Interviewer: This site poses a mixed problem: a target strand with a free edge offers backbone hydrogen bonds, but the side chains around it switch between greasy and charged. A binder has to pair with the strand and satisfy both. The target is the catalytic domain of a bacterial pyruvate/ketoisovalerate oxidoreductase, and the binder is a small designed protein.
Target sequence: MRRVLAGLYSACDWGEEMSSLNVFFAGVGGQGIITGASIIARASIAAGVNAVMSEVHGMAQRGGSVVCELRLGDVHSPTIPEGEADLIIGFEPVETVRSLTKANHHTVVITEVRPIIPVSVSLGGRAYPAVEDLLAYLRSQVAAVYAVPAAAMAEEIGLPQAANVVLLGAAMGTGLIPLEFGTIRDTLSRTVPAKALEANFRALQVGFELTRKA
Starting binder: MDFYDIFREVLKEKYGDDFNEEVIDRYPDAQVQSFTGFGGGFTLNYAGHTLSSNDNTIYIVTLPDIDDDDIDIYAAYFDDDDDLVIRRIAR

Modelled complex:
Amino acid sequence: MRRVLAGLYSACDWGEEMSSLNVFFAGVGGQGIITGASIIARASIAAGVNAVMSEVHGMAQRGGSVVCELRLGDVHSPTIPEGEADLIIGFEPVETVRSLTKANHHTVVITEVRPIIPVSVSLGGRAYPAVEDLLAYLRSQVAAVYAVPAAAMAEEIGLPQAANVVLLGAAMGTGLIPLEFGTIRDTLSRTVPAKALEANFRALQVGFELTRKA
Amino acid sequence: MDFYDIFREVLKEKYGDDFNEEVIDRYPDAQVQSFTGFGGGFTLNYAGHTLSSNDNTIYIVTLPDIDDDDIDIYAAYFDDDDDLVIRRIAR
């Protein structure tokens, strides 16, 4: 949106005063993390709100840790400072715990519950921690934790690669992202192939229903 | 152009005529970080440098050599003519 993060930013879609939202994404390669973040960024732009995204890739290994940082609104730095994440969306349970350096006591966490076992563990390294212990730790550190079986839900829908969209729906259901569900759905419809549209809409909806306040 | 392509182009810039595929093995811990804006151009302040790209993305490439304590940092981005610009910004 803003070429220098100043000057052209519309405030109308964020109410009377511009604010910022910091969303941290963590997982491993191949989980559609960047696609999920990009949907939010594009929906934000469609609503007149600036978005800056950053991602880091190591060149020596594939399938390793991936982080993506998304900042919406009136932001002056492209990265989220330590302790300043409003929302963490974790695609893998251990990677979610690793992201807690970005968390504070108001942070909300959405996390996948299915491990992806790293090669080092598979080759006789340290055991992967029990997921229930990881969840308990997360709950002790942040304001709320939503445990979302996104991979399983996407499989039930018949489109396993839509787990990222289930998590996106769950993020929308928290109410933290000041974007309309319809704007996210419209942006999603422009991102996914037409033949996968119905399944992706279902993925978005089931995730949303998990976290919305009834 | 993917992150690996960017990494390779930066190494070609760093080494010039001395570049070969074996140079890649010196940087097992190299990282490419991208910063993307969503508003038709993008300005990034990084390590005391102001960088501007017309294609919304600026790459920062960190090259820790396995045999050297110095870490070179390069910026890469596409200019108005769609040419890849590569600049050394720290060591």

Designer: Everything here is computed, not measured: a model generates each interface, and its binding is predicted from that. In the starting design, the binder's Val32, Ser34 and Thr36 pair through their backbones with the target's His57, Glu55 and Met53. Binder Phe38 sits among target Ala41, Arg42, Ile45, Ala51 and Met53, while Phe3 and Phe7 on the first helix cover Glu55, His57 and Met59.

Interviewer: Take phenylalanine 3 to tyrosine, glutamine 33 to arginine and threonine 43 to serine together. Does that design enhance binding to the target?

Designer: No, predicted binding is about unaltered, so the start remains the incumbent. Phe3 packs against target Glu55 and His57; Tyr3 keeps His57 and hydrogen-bonds to Glu55. Gln33 rests on Val56; Arg33 adds a hydrogen bond to Ser54, contact with Thr79 and a salt bridge with Glu69. Residue 43 touches nothing steadily. The contacts don't explain why these additions bring no predicted gain.

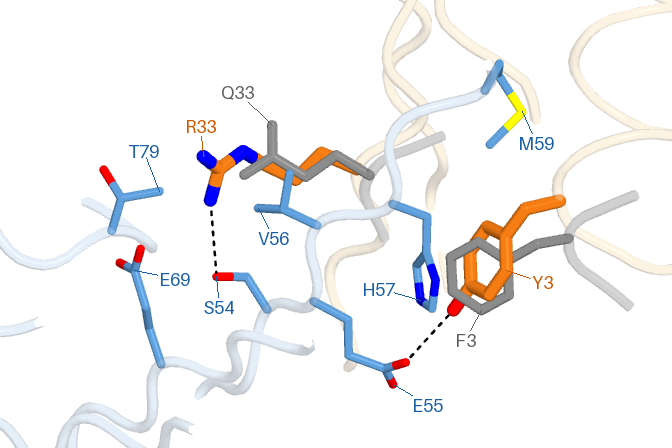
Glutamine 33 to arginine and phenylalanine 3 to tyrosine, old side chains gray, new ones orange, and target residues including Ser54, Glu55, His57 and Glu69 blue. Dashes in these pictures mark polar contacts in a single prediction; only those that persist from model to model count as bonds in the text.

Interviewer: Next, threonine 36 to isoleucine, glycine 41 to asparagine and threonine 43 to aspartate. Is that a favourable change for binding?

Designer: Neutral, by prediction; the incumbent stays. Residue 36 holds target Met53 through its backbone, and Ile36 keeps that bond, which probably explains the tolerance. Asn41, like Gly41, makes no steady contact, and Asp43 only grazes target His76.

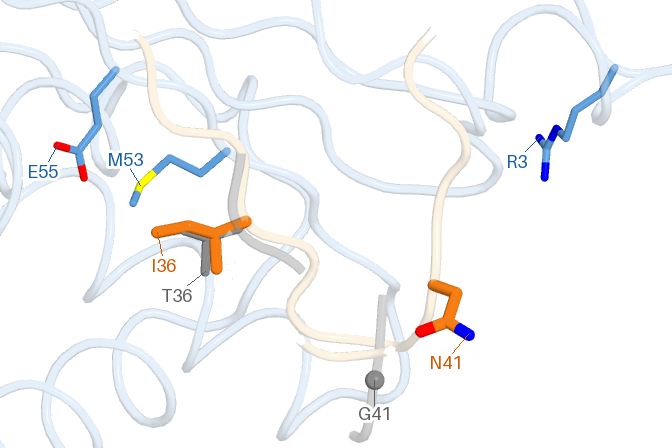
Threonine 36 to isoleucine and glycine 41 to asparagine, near target Arg3, Met53 and Glu55.

Interviewer: Would you keep or drop the design with phenylalanine 38 to tyrosine, glycine 39 to glutamate and threonine 43 to isoleucine?

Designer: Drop it; predicted binding suffers. The model gives no reliable pose, so the new contacts can't be read. What is at stake is Phe38's greasy packing against the target. Tyrosine's polar hydroxyl may suit that spot poorly, but Glu39 brings a charge right beside it, and the swaps aren't separated.

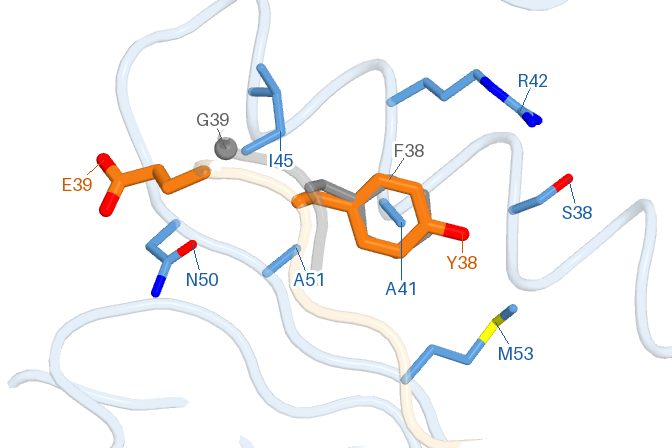
Phenylalanine 38 to tyrosine and glycine 39 to glutamate, near target Ala41, Arg42, Ile45, Asn50 and Met53.

Interviewer: Here's a statement: glutamine 31 to glutamate, phenylalanine 35 to arginine and phenylalanine 38 to glutamate together would impair recognition of the target. True?

Designer: True, and the predicted loss is large. In the incumbent, Gln31 packs on target Val56, Phe35 on Ser54, Pro78 and Thr79, and Phe38 in its mostly greasy surroundings. The new interface isn't trustworthy enough to read. Replacing two aromatic side chains with charged ones probably costs packing, though the share of each swap is unknown.

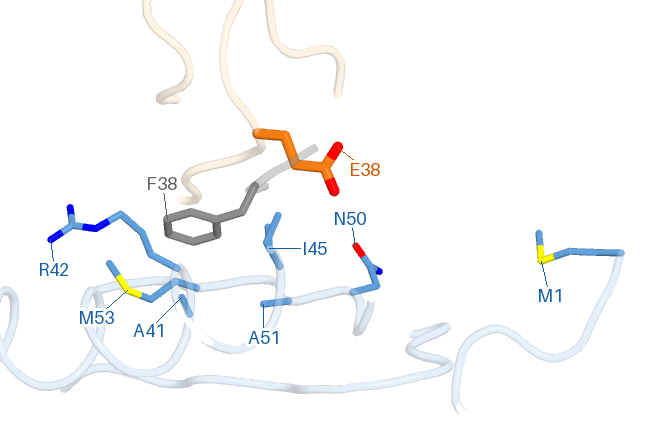
Phenylalanine 38 to glutamate, near target Ala41, Arg42, Ile45, Ala51 and Met53.

Interviewer: Phenylalanine 3 to tyrosine returns, now with phenylalanine 38 to leucine. Does this design outperform the incumbent?

Designer: No, it is predicted to underperform. Again the pose is too uncertain to show what replaces the old contacts. Leucine is greasy but smaller than phenylalanine and not aromatic, so it may fill the space by target Ile45 and Met53 less well. Tyr3 came along too, so that stays an inference.

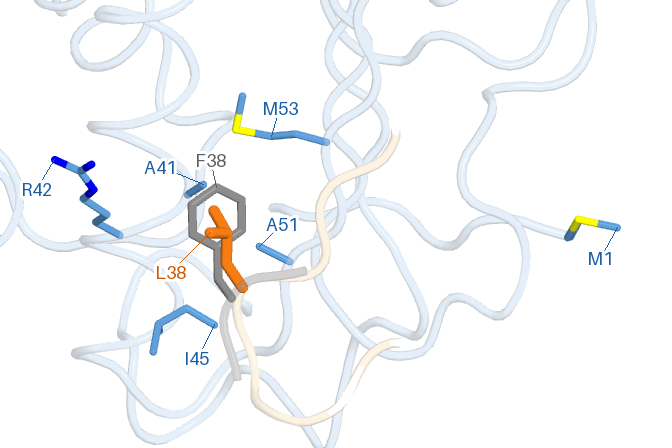
Phenylalanine 38 to leucine, near target Ala41, Arg42, Ile45, Ala51 and Met53.

Interviewer: Rate phenylalanine 7 to tyrosine with phenylalanine 42 to leucine: positive, negative or null for affinity?

Designer: Null, most likely, on the predictions. Tyr7 still packs on target Met59, as Phe7 does. Leu42 loses Phe42's contact with Val52, while the unchanged Tyr4 picks up Arg62. The Val52 contact may matter little, since losing it here brings no clear predicted penalty.

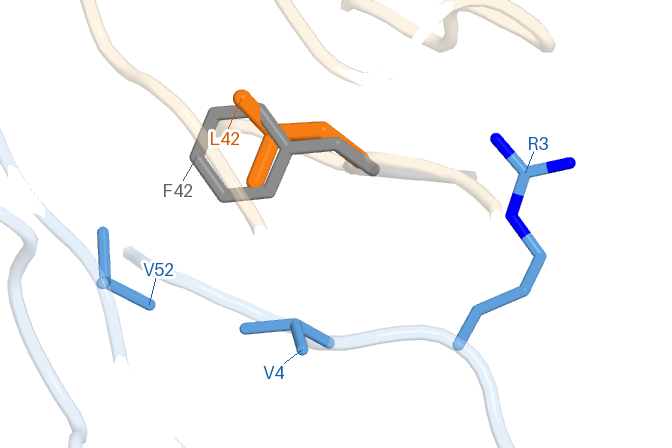
Phenylalanine 42 to leucine, near target Arg3, Val4 and Val52.

Interviewer: Now phenylalanine 3 to histidine and asparagine 45 to glutamate. Does binding improve?

Designer: Yes, binding is predicted to improve, and both swaps carry forward into a new incumbent. His3 still packs on target Glu55 and His57, and Tyr4 gains packing on Met59. Residue 45 has no steady contact before or after. Histidine is more polar than phenylalanine, which may suit the neighbouring Glu55, but the pair isn't separated.

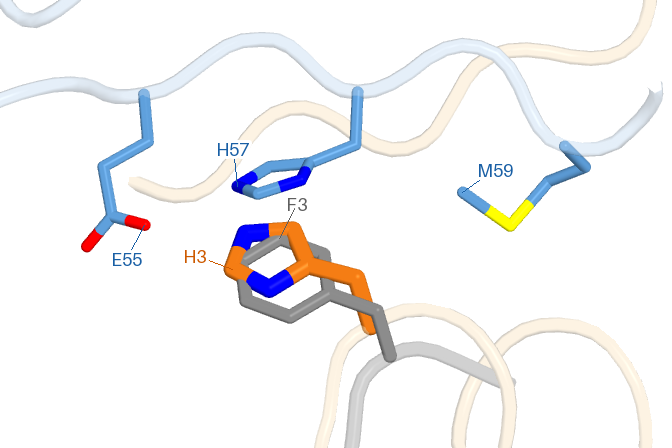
Phenylalanine 3 to histidine, near target Glu55, His57 and Met59.

Interviewer: On that background, is alanine 30 to valine with phenylalanine 35 to tyrosine favourable?

Designer: Unfavourable, as predicted. Val30 keeps both the backbone bond to target Met59 and the packing on it. Tyr35 stays on Ser54 and Pro78 but loses Thr79. That lost contact may contribute, though the larger Val30 can't be cleared.

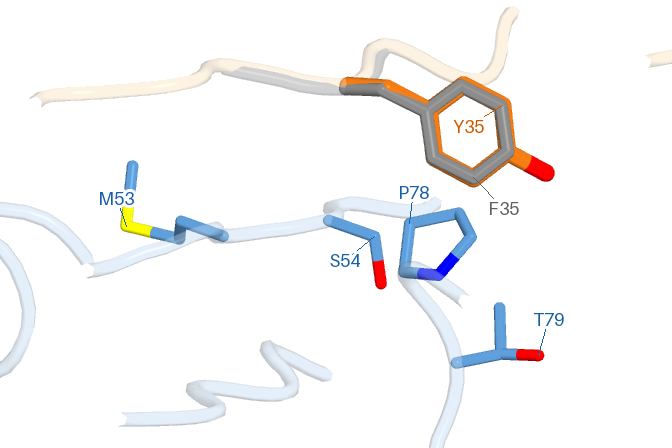
Phenylalanine 35 to tyrosine, near target Met53, Ser54, Pro78 and Thr79.

Interviewer: Keep or drop valine 32 to isoleucine with glutamine 33 to histidine?

Designer: Drop it; the predicted binding is worse. Ile32 retains the backbone bond to target His57 and the packing on Met59, and His33 still covers Val56. With the listed contacts unchanged, they don't explain the result.

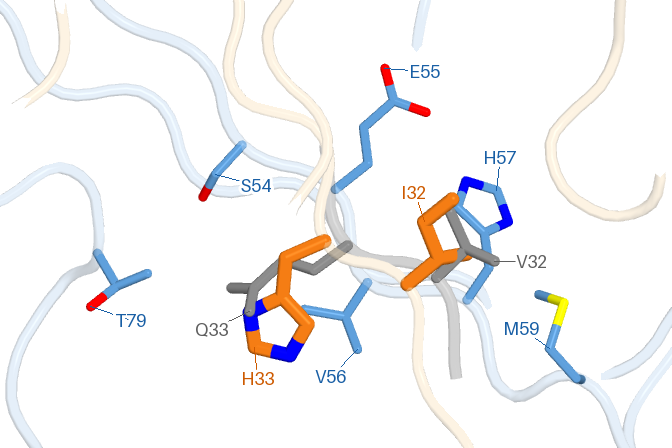
Valine 32 to isoleucine and glutamine 33 to histidine, near target Ser54, Val56, His57 and Met59.

Interviewer: Another statement: tyrosine 4 to proline and glycine 39 to glutamine would impair recognition. True?

Designer: True, by prediction. Tyr4 packs on target Met59, which Pro4 only brushes. Gln39 packs on Ile45, where Gly39 made only slight contact, and Gln31 regains Val56. Losing the aromatic ring on Met59 may outweigh those gains, but Gln39 could also be at fault.

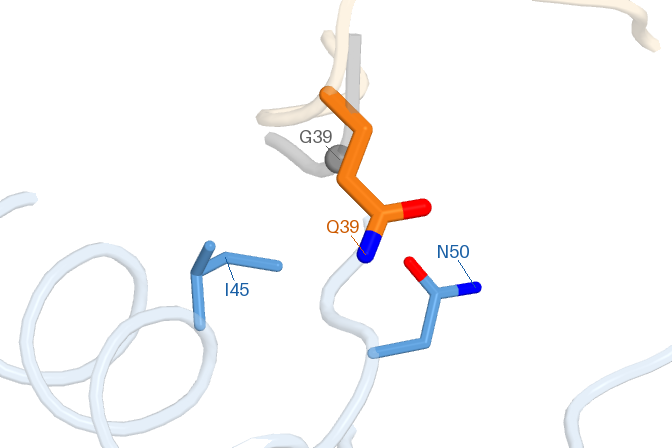
Glycine 39 to glutamine, near target Ile45 and Asn50.

Interviewer: Does tyrosine 4 to valine with phenylalanine 42 to isoleucine outperform the incumbent?

Designer: No, the two are predicted to perform alike, so the incumbent holds. Val4 makes only light contact with target Met59 and Arg62, and Ile42 only light contact with Val52. Both are smaller than the aromatics they replace, yet the thinner packing carries no clear predicted cost.

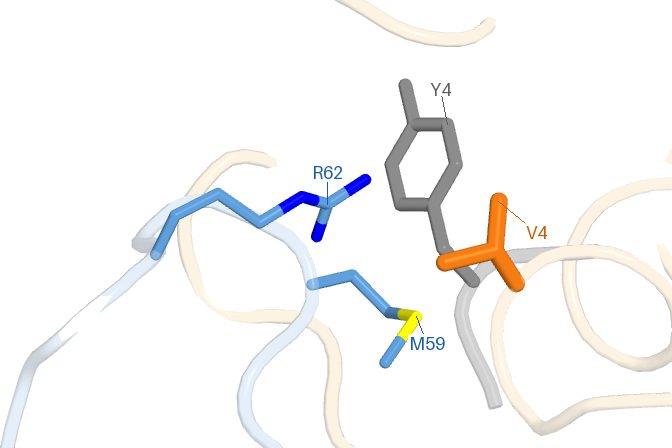
Tyrosine 4 to valine, near target Met59 and Arg62.

Interviewer: Rate tyrosine 4 to tryptophan with threonine 36 to proline.

Designer: Negative, most likely, according to the model. Trp4 still packs on target Met59. Pro36 packs on Met53 but loses the backbone hydrogen bond; proline has no backbone N-H to offer, a plausible reason for the loss. Gln33 gains a hydrogen bond and packing at Ser54, and Ser34 a bond to Glu55, while Phe35 loses Thr79.

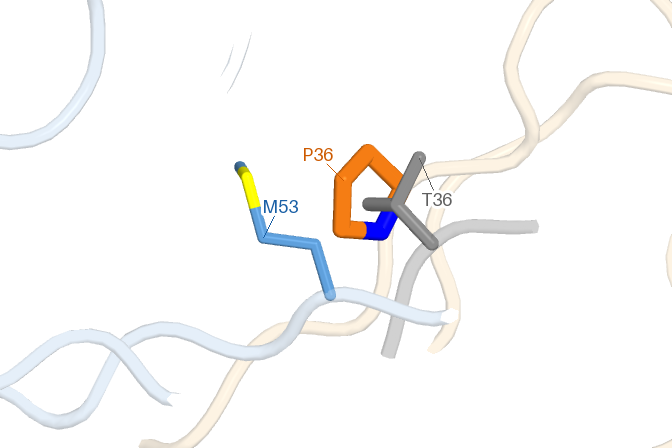
Threonine 36 to proline, near target Met53.

Interviewer: Does phenylalanine 7 to arginine with glutamine 33 to arginine enhance binding?

Designer: No, it is predicted to reduce binding. Arg7 still packs on target Met59 and Arg33 on Val56. Nearby, Asp2 forms a salt bridge with Arg62, His3 reaches Met59 and Tyr4 hydrogen-bonds to Gln61's backbone. A charge at position 7 may suit greasy Met59 poorly, but the pairing leaves that open.

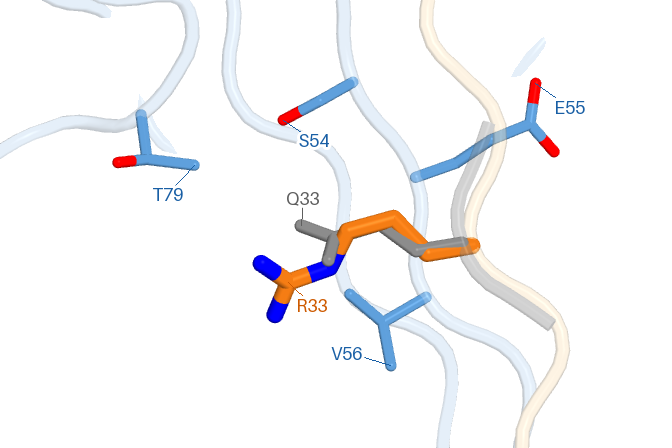
Glutamine 33 to arginine, near target Ser54, Glu55, Val56 and Thr79.

Interviewer: Would serine 34 to glutamate, threonine 36 to tyrosine and phenylalanine 38 to histidine be a favourable combination?

Designer: Unfavourable, with a large predicted loss. The incumbent's residues 34, 36 and 38 all make backbone bonds, to target Glu55, Met53 and Ala51, and Phe38 adds its packing. The variant has no dependable pose. Glu34 would put a negative charge near Glu55, a likely repulsion, though no single swap can be blamed.

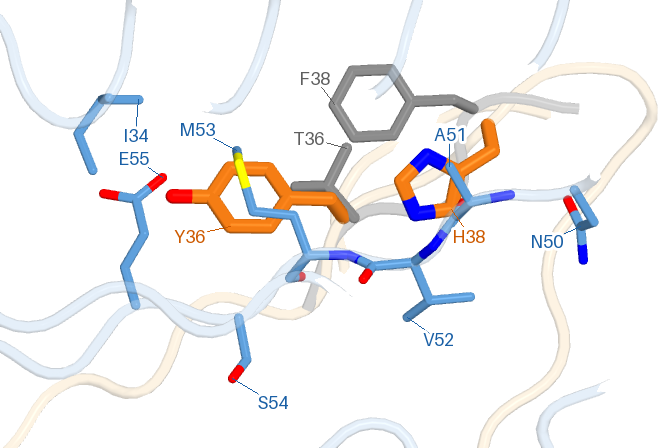
Phenylalanine 38 to histidine and threonine 36 to tyrosine, laid onto the earlier design's pose near target Asn50, Ala51, Met53 and Glu55.

Interviewer: Keep or drop lysine 12 to arginine, glycine 37 to asparagine and serine 52 to arginine?

Designer: Keep it; predicted binding improves, and all three swaps join the incumbent. Gly37 barely met target Ala51, whereas Asn37 hydrogen-bonds to Asn50, and Gly39's backbone now bonds to Asn50 too. A polar side chain facing a polar residue is a sensible explanation. Arg12 and Arg52 touch nothing steadily, but their effect isn't isolated.

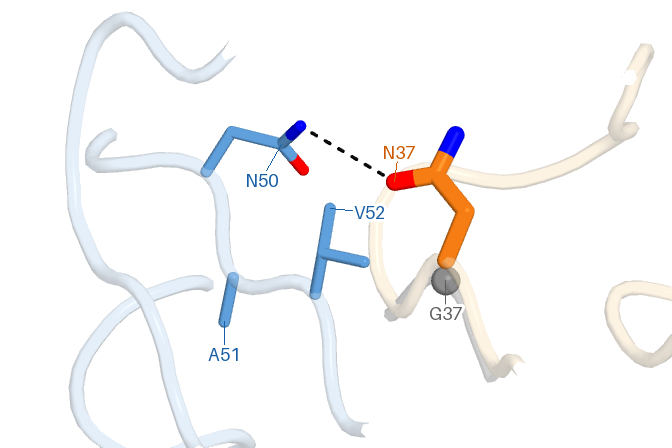
Glycine 37 to asparagine, near target Asn50, Ala51 and Val52.

Interviewer: Statement: phenylalanine 78 to isoleucine and aspartate 79 to asparagine would impair recognition. True?

Designer: Not true; recognition is predicted to improve, and both swaps carry forward. Neither position touches the target before or after, so the contacts don't explain the gain.

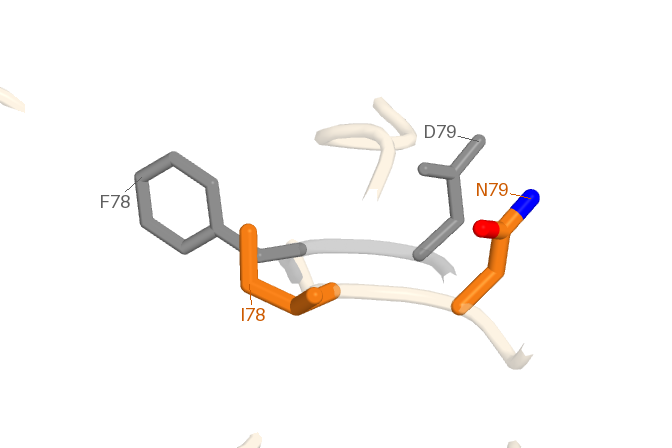
Phenylalanine 78 to isoleucine and aspartate 79 to asparagine, with no target residue close enough to be drawn.

Interviewer: Does histidine 3 to phenylalanine with glutamine 33 to arginine outperform this incumbent?

Designer: No, it is predicted to underperform. Phe3 packs on target Glu55 as well as His57, where His3 packs on His57 alone. Arg33 keeps Gln33's hydrogen bond to Ser54 and packing on Val56. The contacts look no poorer, so they don't account for the drop.

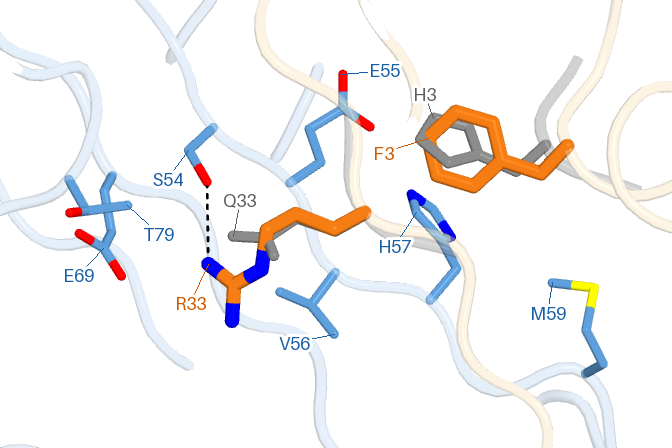
Glutamine 33 to arginine and histidine 3 to phenylalanine, near target Ser54, Glu55, Val56, His57 and Glu69.

Interviewer: Which design finishes as the overall best?

Designer: The incumbent carrying His3, Arg12, Asn37, Glu45, Arg52, Ile78 and Asn79, predicted to bind far better than the start.
Final binder: MDHYDIFREVLREKYGDDFNEEVIDRYPDAQVQSFTNFGGGFTLEYAGHTLRSNDNTIYIVTLPDIDDDDIDIYAAYINDDDDLVIRRIAR

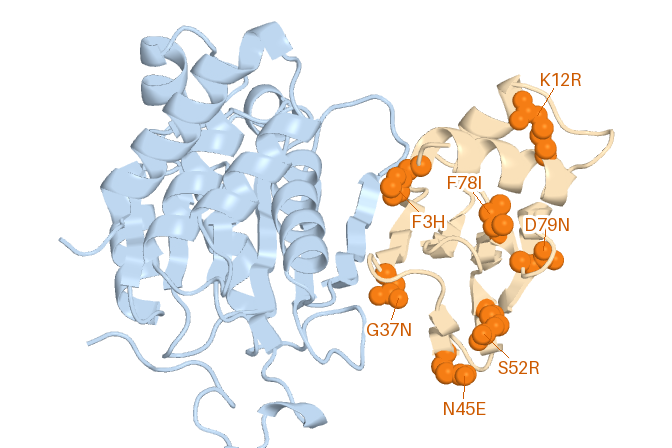
The whole final complex, target pale blue and binder pale orange, with the side chains that differ from the start as orange spheres.

Interviewer: So what does this target want from a binder?

Designer: The predictions favor a binder strand whose backbone pairs with target Met53, Glu55 and His57. Position 36 tolerates isoleucine, but the designs with proline or tyrosine there fare worse. Keep phenylalanine at 38, against Ala41, Ile45 and Met53: every design replacing it, with tyrosine, leucine, glutamate or histidine, loses ground, though always alongside other swaps. Phenylalanine also looks safest at 35, by Pro78, with the same caveat.

Near Met59, position 7 accepts phenylalanine or tyrosine, while arginine is doubtful. Position 4 seems looser, since valine holds level in its pairing. Histidine at 3 and asparagine at 37, facing Asn50, both arrive in improved designs, though never alone. Glutamine at 33 is a sound default: arginine there adds contacts but never a predicted gain. Avoid putting charge into the greasy patches, and don't judge a swap by its contact list alone, because some predicted gains and losses here have no visible cause at the interface.